# Mutating a nanobody against a Methanobrevibacter DUF3194 domain-containing protein

Target sequence: MEAKLKKLTQEDIDDISDFFAGVIDKKIASSVKSQKEILAMDIDIEVAYNDENEELMVDVDVDITTDELSNLSDEKVNQLIEDSYVELDEYINDNYRK

Starting nanobody, numbered sequentially along the chain: EVQLQASGGGLVQAGGSLRLSCAASGSNFYVLAMAWYRQSPGKERELVAKSRLSFVNYADSVKGRFTISNDAAKNTVDLQMNSLKPEDTAVYYCNALVSPEPYDFANAESVWGQGTQVTVSS

Folding the sequences together gives this model.
Amino acid sequence: MEAKLKKLTQEDIDDISDFFAGVIDKKIASSVKSQKEILAMDIDIEVAYNDENEELMVDVDVDITTDELSNLSDEKVNQLIEDSYVELDEYINDNYRK
Amino acid sequence: EVQLQASGGGLVQAGGSLRLSCAASGSNFYVLAMAWYRQSPGKERELVAKSRLSFVNYADSVKGRFTISNDAAKNTVDLQMNSLKPEDTAVYYCNALVSPEPYDFANAESVWGQGTQVTVSS
């Protein structure tokens, strides 16, 4: 099944990036018992839109450092990122489809 | 029941290209996403590329070299793999997220295809 996107502006692309970063941040924050477990976190999101084929690409790189007592594994982080992608797909489908 | 049929693997020289294809079949289902994963010996299965309802995403290691595309009418997804490297050697698996209702992620199920070997020689 294929969604048809409206023509995206730069403002739309920025909004998509901000939404996705917020979802990732919230899901990771909610997955730990204390914010002190997270020593450092960088979320780098790339959003690119190709007008020719109307294809949107959204990639993320999350670099997170936790203390040694944290239960937040790489595997759990990868699952949280995928859950965030599902929310993003729903958000885009609801707000940017024709 | 939904079943996935994958094809297109094989042996290729470094720098070469391959195209993988995967088709979902069955009745009374909607495809919400289709993806390619891969697994090398001794490593965990990793996402390569995923074609979602509204956008695509790629693993960093394949970005710019691989292109995922779908044909929603045929419920197929292809992975065009260019500039292949020996580290791309793996068993590649097709995955589909399907649901009995359109846009219903809450009731969606993940379905896996059989793996296909891709071997890139140096």
């Amino acid at each position: 099944m294929e969604a048809k996107l409206k023509k995206l502006t730069q403002e739309d692309i920025d909004d998509i990036s901000d939404f996705f970063a917020g979802v990732i941040d919230k899901k990771i924050a909610s997955s730990v018992k204390s914010q002190k477990e997270i020593l450092a976190m960088d979320i780098d999101i790339e959003v690119a839109y190709n007008d020719e084929n109307e294809e949107l690409m959204v990639d993320v790189d999350v670099d997170i450092t936790t203390d040694e007592l944290s239960n937040l594994s790489d595997e759990k982080v990868n699952q949280l990122i995928e859950d965030s992608y599902v929310e993003l797909d729903e958000y885009i489908n609801d707000n940017y489809r024709k | 029941e939904v079943q996935l049929q994958a094809s297109g693997g094989g042996l290729v020289q470094a720098g070469g290209s391959l195209r993988l294809s995967c088709a979902a079949s069955g009745s009374n289902f909607y495809v919400l996403a289709m993806a390619w994963y891969r697994q090398s010996p001794g490593k965990e299965r990793e996402l390569v590329a995923k074609s979602r309802l509204s956008f695509v995403n790629y693993a960093d290691s394949v970005k710019g070299r691989f292109t995922i595309s779908n044909d929603a009418a045929k419920n197929t997804v292809d992975l065009q793999m260019n500039s292949l490297k020996p580290e791309d050697t793996a068993v590649y698996y097709c995955n589909a997220l399907v649901s009995p209702e359109p846009y219903d992620f809450a009731n969606a199920e993940s379905v896996w295809g059989q793996g296909t070997q891709v071997t890139v020689s140096s």

All structures and binding effects here are computed predictions, not measurements.

## 1. R52K+Y58G

The starting nanobody is the first reference. In its CDR2, R52 forms a salt bridge with target E82 and rests on Y85, while Y58 touches target M57 and hydrogen-bonds through its backbone to D59. What does R52K+Y58G do?

Predicted affinity falls sharply, and no reliable binding pose emerges. Lysine keeps the charge but changes shape, and glycine may loosen the backbone; their effects cannot be separated here.

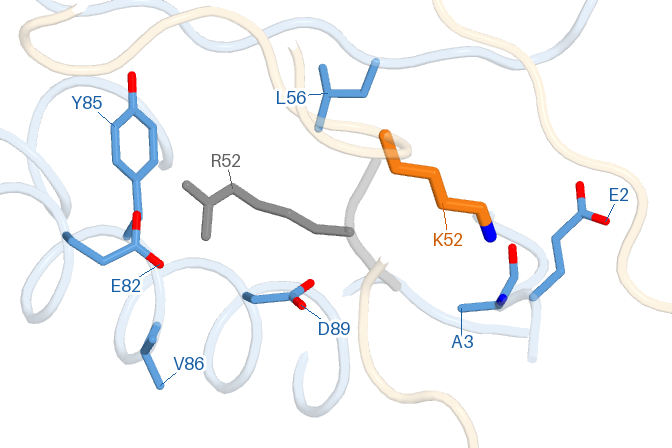
R52K laid onto the reference pose near target E82 and Y85, with the old side chain gray, the new one orange and target residues blue. Each close-up shows one of several predicted models, with close polar atoms joined by dashes; the text counts only contacts that most of the models share.

## 2. N57K

Binder N57, in CDR2, lies against Y85 on a target helix. How does lysine fare there?

The modelled interface deteriorates badly, leaving the nanobody's placement uncertain. A long, charged side chain may fit poorly beside this aromatic ring.

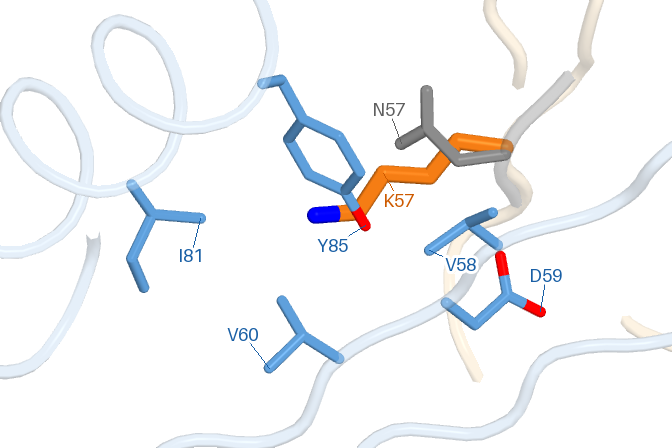
N57K laid onto the reference pose near target V58, D59 and Y85.

## 3. F55L

Binder F55, in CDR2, sits between the target's strand residues L56 and V58 and helix residues Y85, L88, D89 and I92. What happens with leucine?

Predicted binding is far weaker, with no dependable pose. Leucine is still hydrophobic, but probably cannot fill the space as a broad, flat ring does.

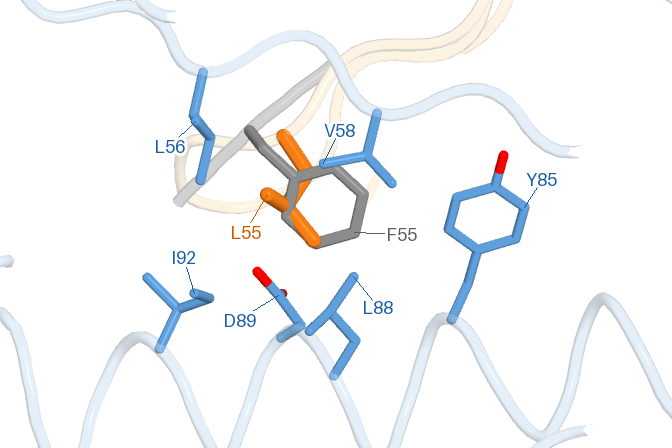
F55L among target L56, V58, Y85, L88 and I92.

## 4. L32R+F55W

Binder L32, in CDR1, only grazes target D89, whereas F55 fills the pocket between strand and helix. What follows from L32R+F55W?

The mutant greatly underperforms in silico and cannot be placed with confidence. Tryptophan could crowd the pocket, or arginine could disturb its own surroundings; this pair does not say which.

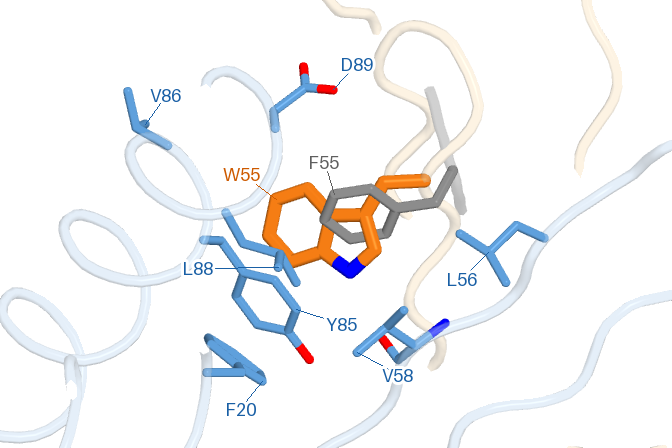
F55W laid onto the reference pose near target F20, L56, V58 and Y85.

## 5. R52I+F55Y

Binder R52 pairs with target E82 and touches Y85, which also lines the pocket around binder F55. How does R52I+F55Y compare?

Predicted affinity is about level, so the reference stays. I52 touches target E82 and Y85 without a salt bridge, while Y55 keeps most pocket contacts and hydrogen-bonds to target D89. The pose shifts: binder L53 and Y103 gain helix contacts, but L53 and S54 lose their backbone bonds to D89. Gains and losses appear to cancel.

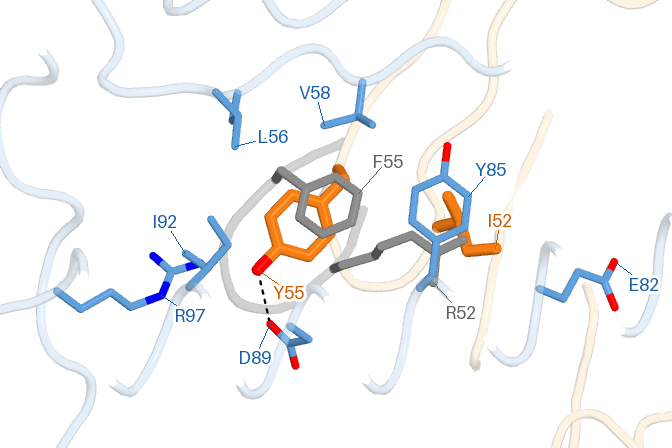
R52I+F55Y beside target L56, V58, E82, Y85 and D89.

## 6. R52N

What if binder R52, with its contacts to target E82 and Y85, becomes asparagine?

This is expected to reduce affinity severely, and no trustworthy pose remains. Because the isoleucine mutant manages without the salt bridge, lost charge is probably not the whole reason. Short, polar asparagine may also offer Y85 too little nonpolar surface.

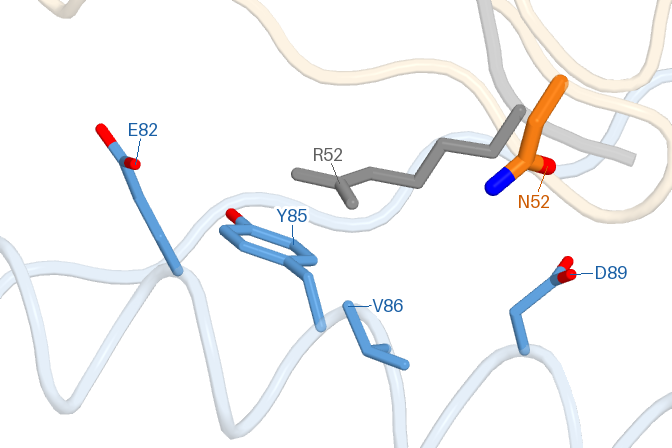
R52N near target E82, Y85 and V86.

## 7. F55L+Y58I

Binder F55 occupies the pocket by target L56 and Y85, and binder Y58 leans on target M57. What does making both aliphatic do?

The modelled interface deteriorates greatly, with no clear docking position. F55L alone does as much, so an underfilled pocket could explain this without any harm from Y58I.

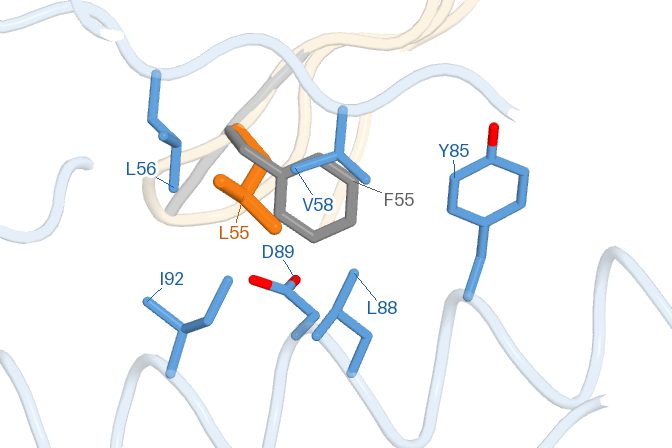
F55L laid onto the reference pose among target L56, V58, Y85 and I92.

## 8. Y58I

Binder Y58 contacts M57 and D59 on the target strand. What does Y58I do alone?

Predicted binding is essentially unchanged, and the mutation is not kept. I58 makes no lasting target contact, but binder L53, S54 and N57 gain hydrogen bonds, and binder D60 no longer sits near the like-charged target D61. The tyrosine seems dispensable, perhaps because these adjustments compensate.

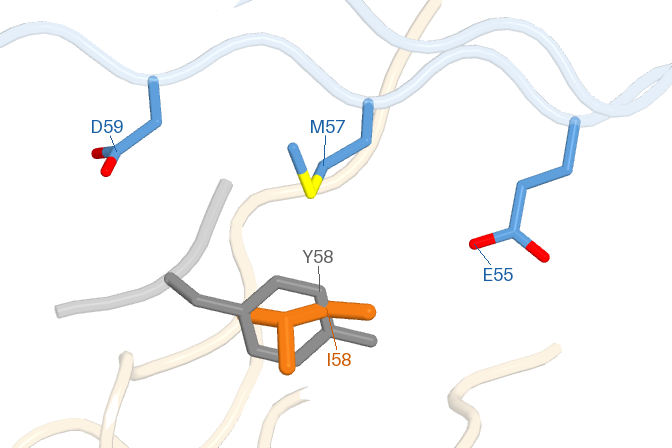
Y58I beside target E55, M57 and D59.

## 9. L32R

Binder L32 makes only glancing contact with target D89. How does arginine fare as a single mutation?

Predicted affinity falls steeply, and the pose becomes unreliable. So faint a contact does not explain the loss, though leucine may support the nanobody's own loops. L32R could by itself account for mutant 4.

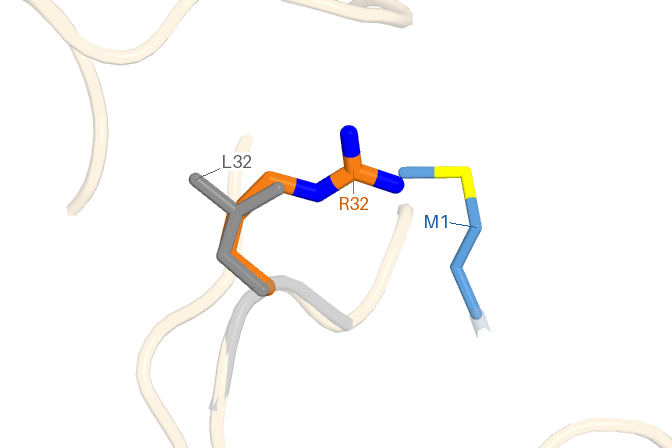
L32R laid onto the reference pose, with target M1.

## 10. R52Y+Y58Q

Binder R52 meets the target helix at E82 and Y85, and binder Y58 meets the strand at M57 and D59. What comes of R52Y+Y58Q?

The pair underperforms by a wide margin in silico, giving no credible pose. Since position 58 tolerates isoleucine, a rigid ring at 52 is the likelier cause, although glutamine may contribute.

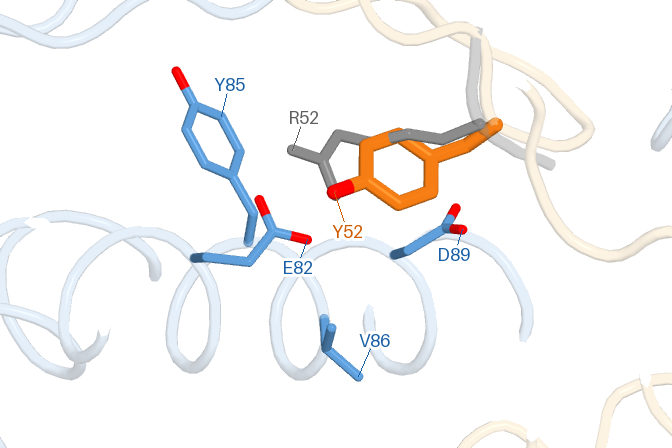
R52Y laid onto the reference pose near target E82, Y85 and V86.

## 11. R52I+Y103G

Binder Y103, in CDR3, touches target N93 and hydrogen-bonds to R97. What happens when it becomes glycine and R52, the partner of target E82, becomes isoleucine?

Predicted binding is weaker. I52 again touches target E82 and Y85 in a shifted pose, binder L53 and S54 lose their backbone bonds to D89, and G103 has no stable contact. The missing ring plausibly matters, but this mutant also lacks the F55Y of mutant 5.

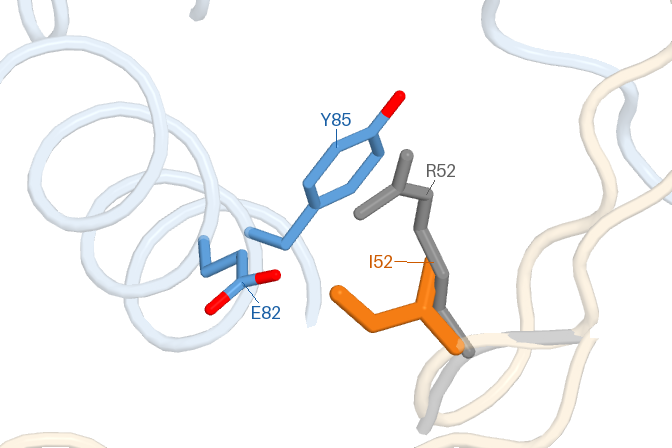
R52I beside target E82 and Y85, with the reference binder laid onto the new pose.

## 12. L53W

Binder L53, in CDR2, touches target M1 and bonds through its backbone to D89. What is the effect of tryptophan?

The mutation is expected to reduce affinity. W53 keeps the D89 bond, adds one to target R97 and trades M1 for N93. Elsewhere, binder K63 loses its contact with target M57, and binder F105 with E90. Accommodating the large ring may cost more than it gains.

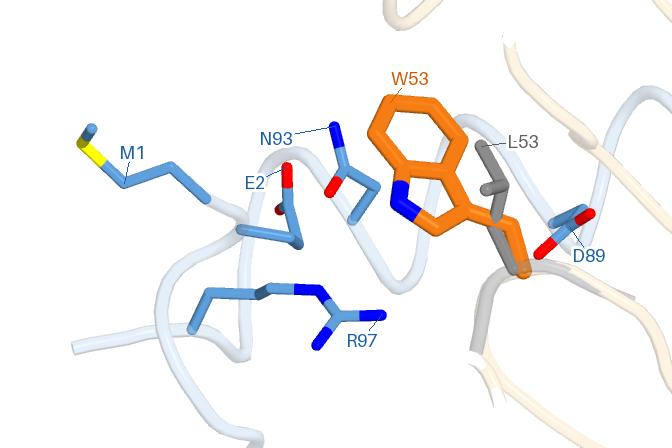
L53W near target M1, D89, N93 and R97.

## 13. S54T

Binder S54, in CDR2, touches target I92 and hydrogen-bonds to D89 through both backbone and side chain. What does threonine's extra methyl group do?

The modelled interface improves, and this mutant becomes the reference. T54 retains those interactions and reaches target L5 and N93, while binder L53 picks up target A3 and N93. The methyl probably fills spare room near the hydrophobic L5 and I92.

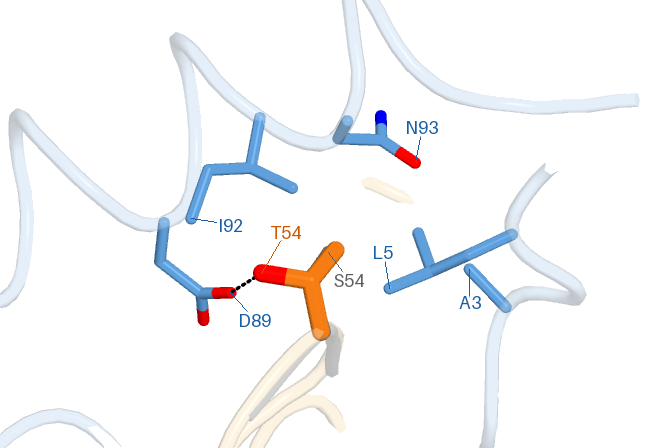
S54T among target L5, D89, I92 and N93.

## 14. F105Y+S110D

In the reference's CDR3, F105 rests against target E90, and S110 has no persistent target contact. How does F105Y+S110D fare?

Predicted affinity rises, so both mutations join S54T in the reference. Y105 lies against target V86 and E90 and hydrogen-bonds to D89, while D110 remains out of steady contact. A hydroxyl donating to a carboxylate is a plausible cause, but neither mutation is tested alone.

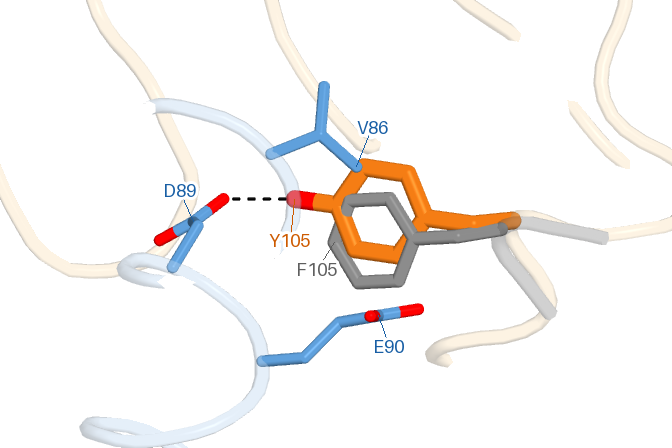
F105Y beside target V86, D89 and E90.

## 15. Y105R

Binder Y105 now contacts V86, D89 and E90 on an acidic stretch of target helix. What does a positive side chain do here?

Y105R underperforms the reference in silico. R105 touches target D83 and V86 but forms no salt bridge, and gives up the D89 bond and E90 contact. Opposite charge apparently cannot replace a well-placed ring and hydroxyl.

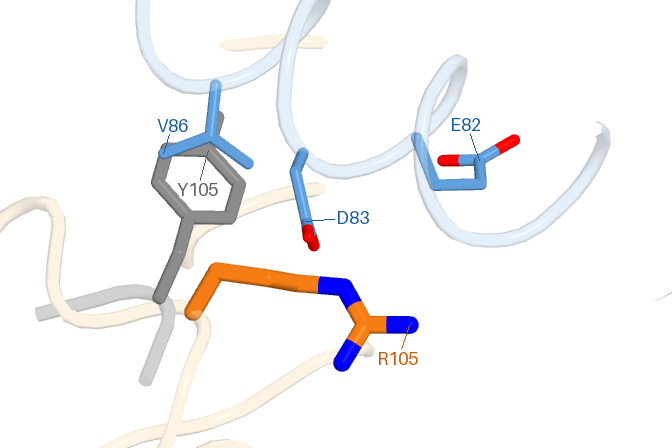
Y105R near target E82, D83 and V86, with the reference binder laid onto the new pose.

## 16. V56T+Y105F

Binder V56, in CDR2, pairs backbone to backbone with target L56 and V58 and touches E55 and M57. Binder Y105 bonds to target D89. What does V56T+Y105F do?

Predicted binding is much weaker, without a convincing pose. Earlier references dock well with F105, so suspicion falls on V56T, whose polar hydroxyl may unsettle the packing along the paired strands.

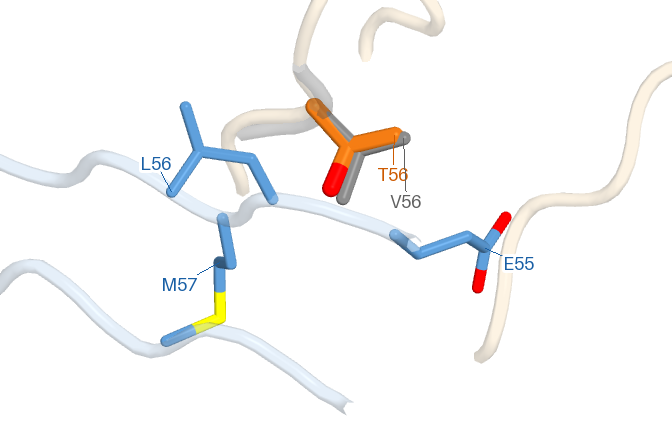
V56T beside target E55, L56 and M57.

## 17. L53F+V56T

Binder L53 touches target M1 and makes backbone bonds to A3 and D89, while binder V56 lies along the target strand. How does L53F+V56T compare?

The modelled interface deteriorates drastically, and the binding position is again uncertain. V56T is shared with the previous mutant, which strengthens the case against it. Yet tryptophan at 53 is also unfavorable, so phenylalanine may add to the loss.

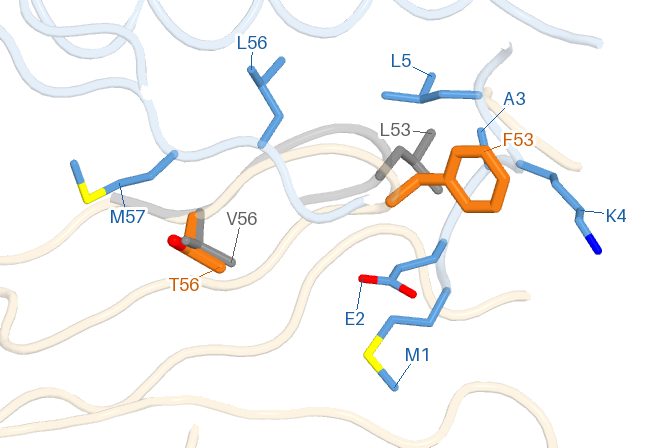
L53F+V56T laid onto the reference pose near target M1, A3, L56 and M57.

## 18. T54F

Binder T54 touches target L5, I92 and N93, and both its hydroxyl and backbone bond to D89. What happens with phenylalanine?

T54F is expected to enhance affinity and enters the reference. The hydroxyl bond disappears, but the backbone bond survives, and the ring spreads across target A3, K4, L5, I92, N93 and R97. Broader packing between the target's N-terminal segment and helix end seems to outweigh the lost bond.

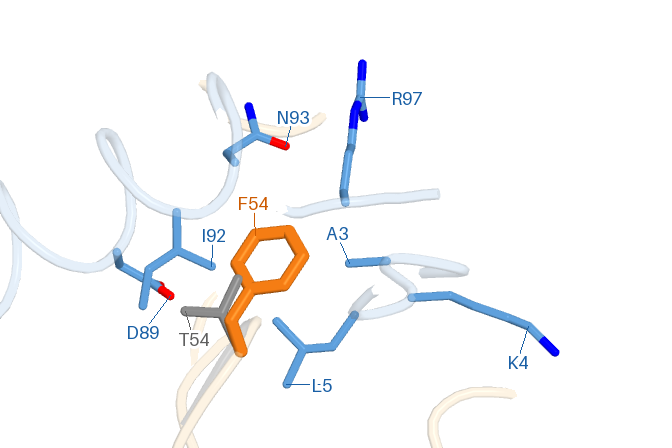
T54F among target A3, K4, L5, I92, N93 and R97.

## 19. F55W

Binder F55 still sits among target L56, V58, Y85, L88, D89 and I92. What does tryptophan do as the only change to this reference?

Predicted affinity falls dramatically, no reliable pose is found, and the reference stands. The double ring is probably too bulky for a pocket that accepts phenylalanine and, alongside R52I, tyrosine.

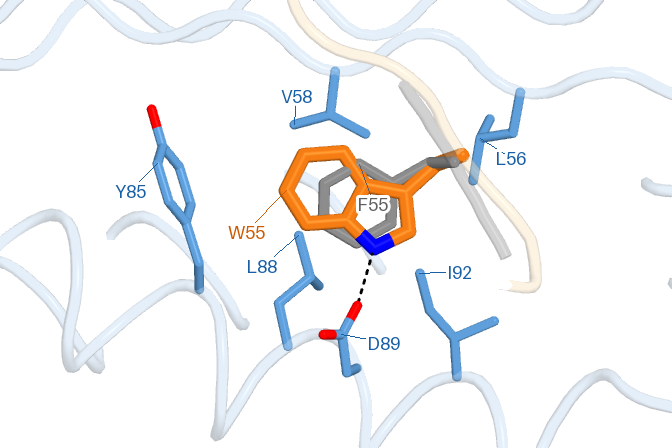
F55W among target L56, V58, Y85, L88 and I92.

## What this target wants from a binder

The best design carries S54F+F105Y+S110D and far outperforms the starting nanobody in silico, with a confidently modelled interface.

Its sequence: EVQLQASGGGLVQAGGSLRLSCAASGSNFYVLAMAWYRQSPGKERELVAKSRLFFVNYADSVKGRFTISNDAAKNTVDLQMNSLKPEDTAVYYCNALVSPEPYDYANAEDVWGQGTQVTVSS

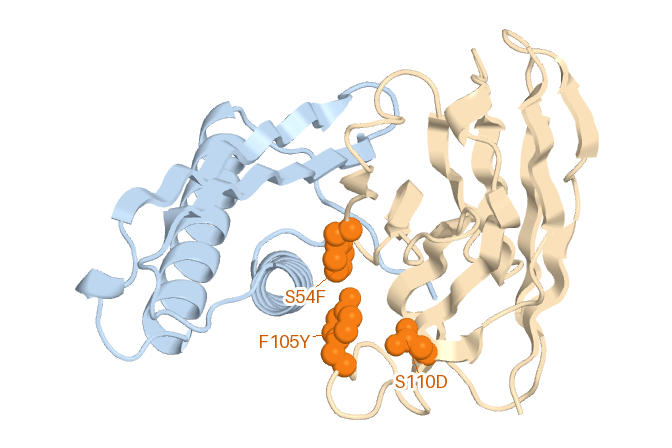
The final complex, with the target pale blue, the binder pale orange and side chains that differ from the start as orange spheres.

The predictions favor an interface carried by CDR2. Binder position 55 suits a single aromatic ring between the target's strand and helix. Position 54 has room to grow, with phenylalanine the best residue tried. Valine at 56 maintains the pairing with the target strand, and leucine at 53 and asparagine at 57 are best retained. Arginine at 52 supplies both a salt bridge to target E82 and packing against Y85, though isoleucine is tolerated together with F55Y. Binder Y58 appears replaceable by isoleucine. The salt bridges from binder K50 to target E82, and from binder K63 to target E46 and D59, are present in the final model but untested.

In CDR3, the models favor tyrosine at 103, against target N93 and R97, and at 105, bonding to target D89. Any contribution from S110D is unresolved.

The predictions argue against leucine or tryptophan at binder position 55, asparagine at 52, tryptophan at 53 and, less certainly, threonine at 56 and glycine at 103. They also discourage adding positive charge merely because the target is acidic: L32R, N57K and Y105R each lower predicted affinity.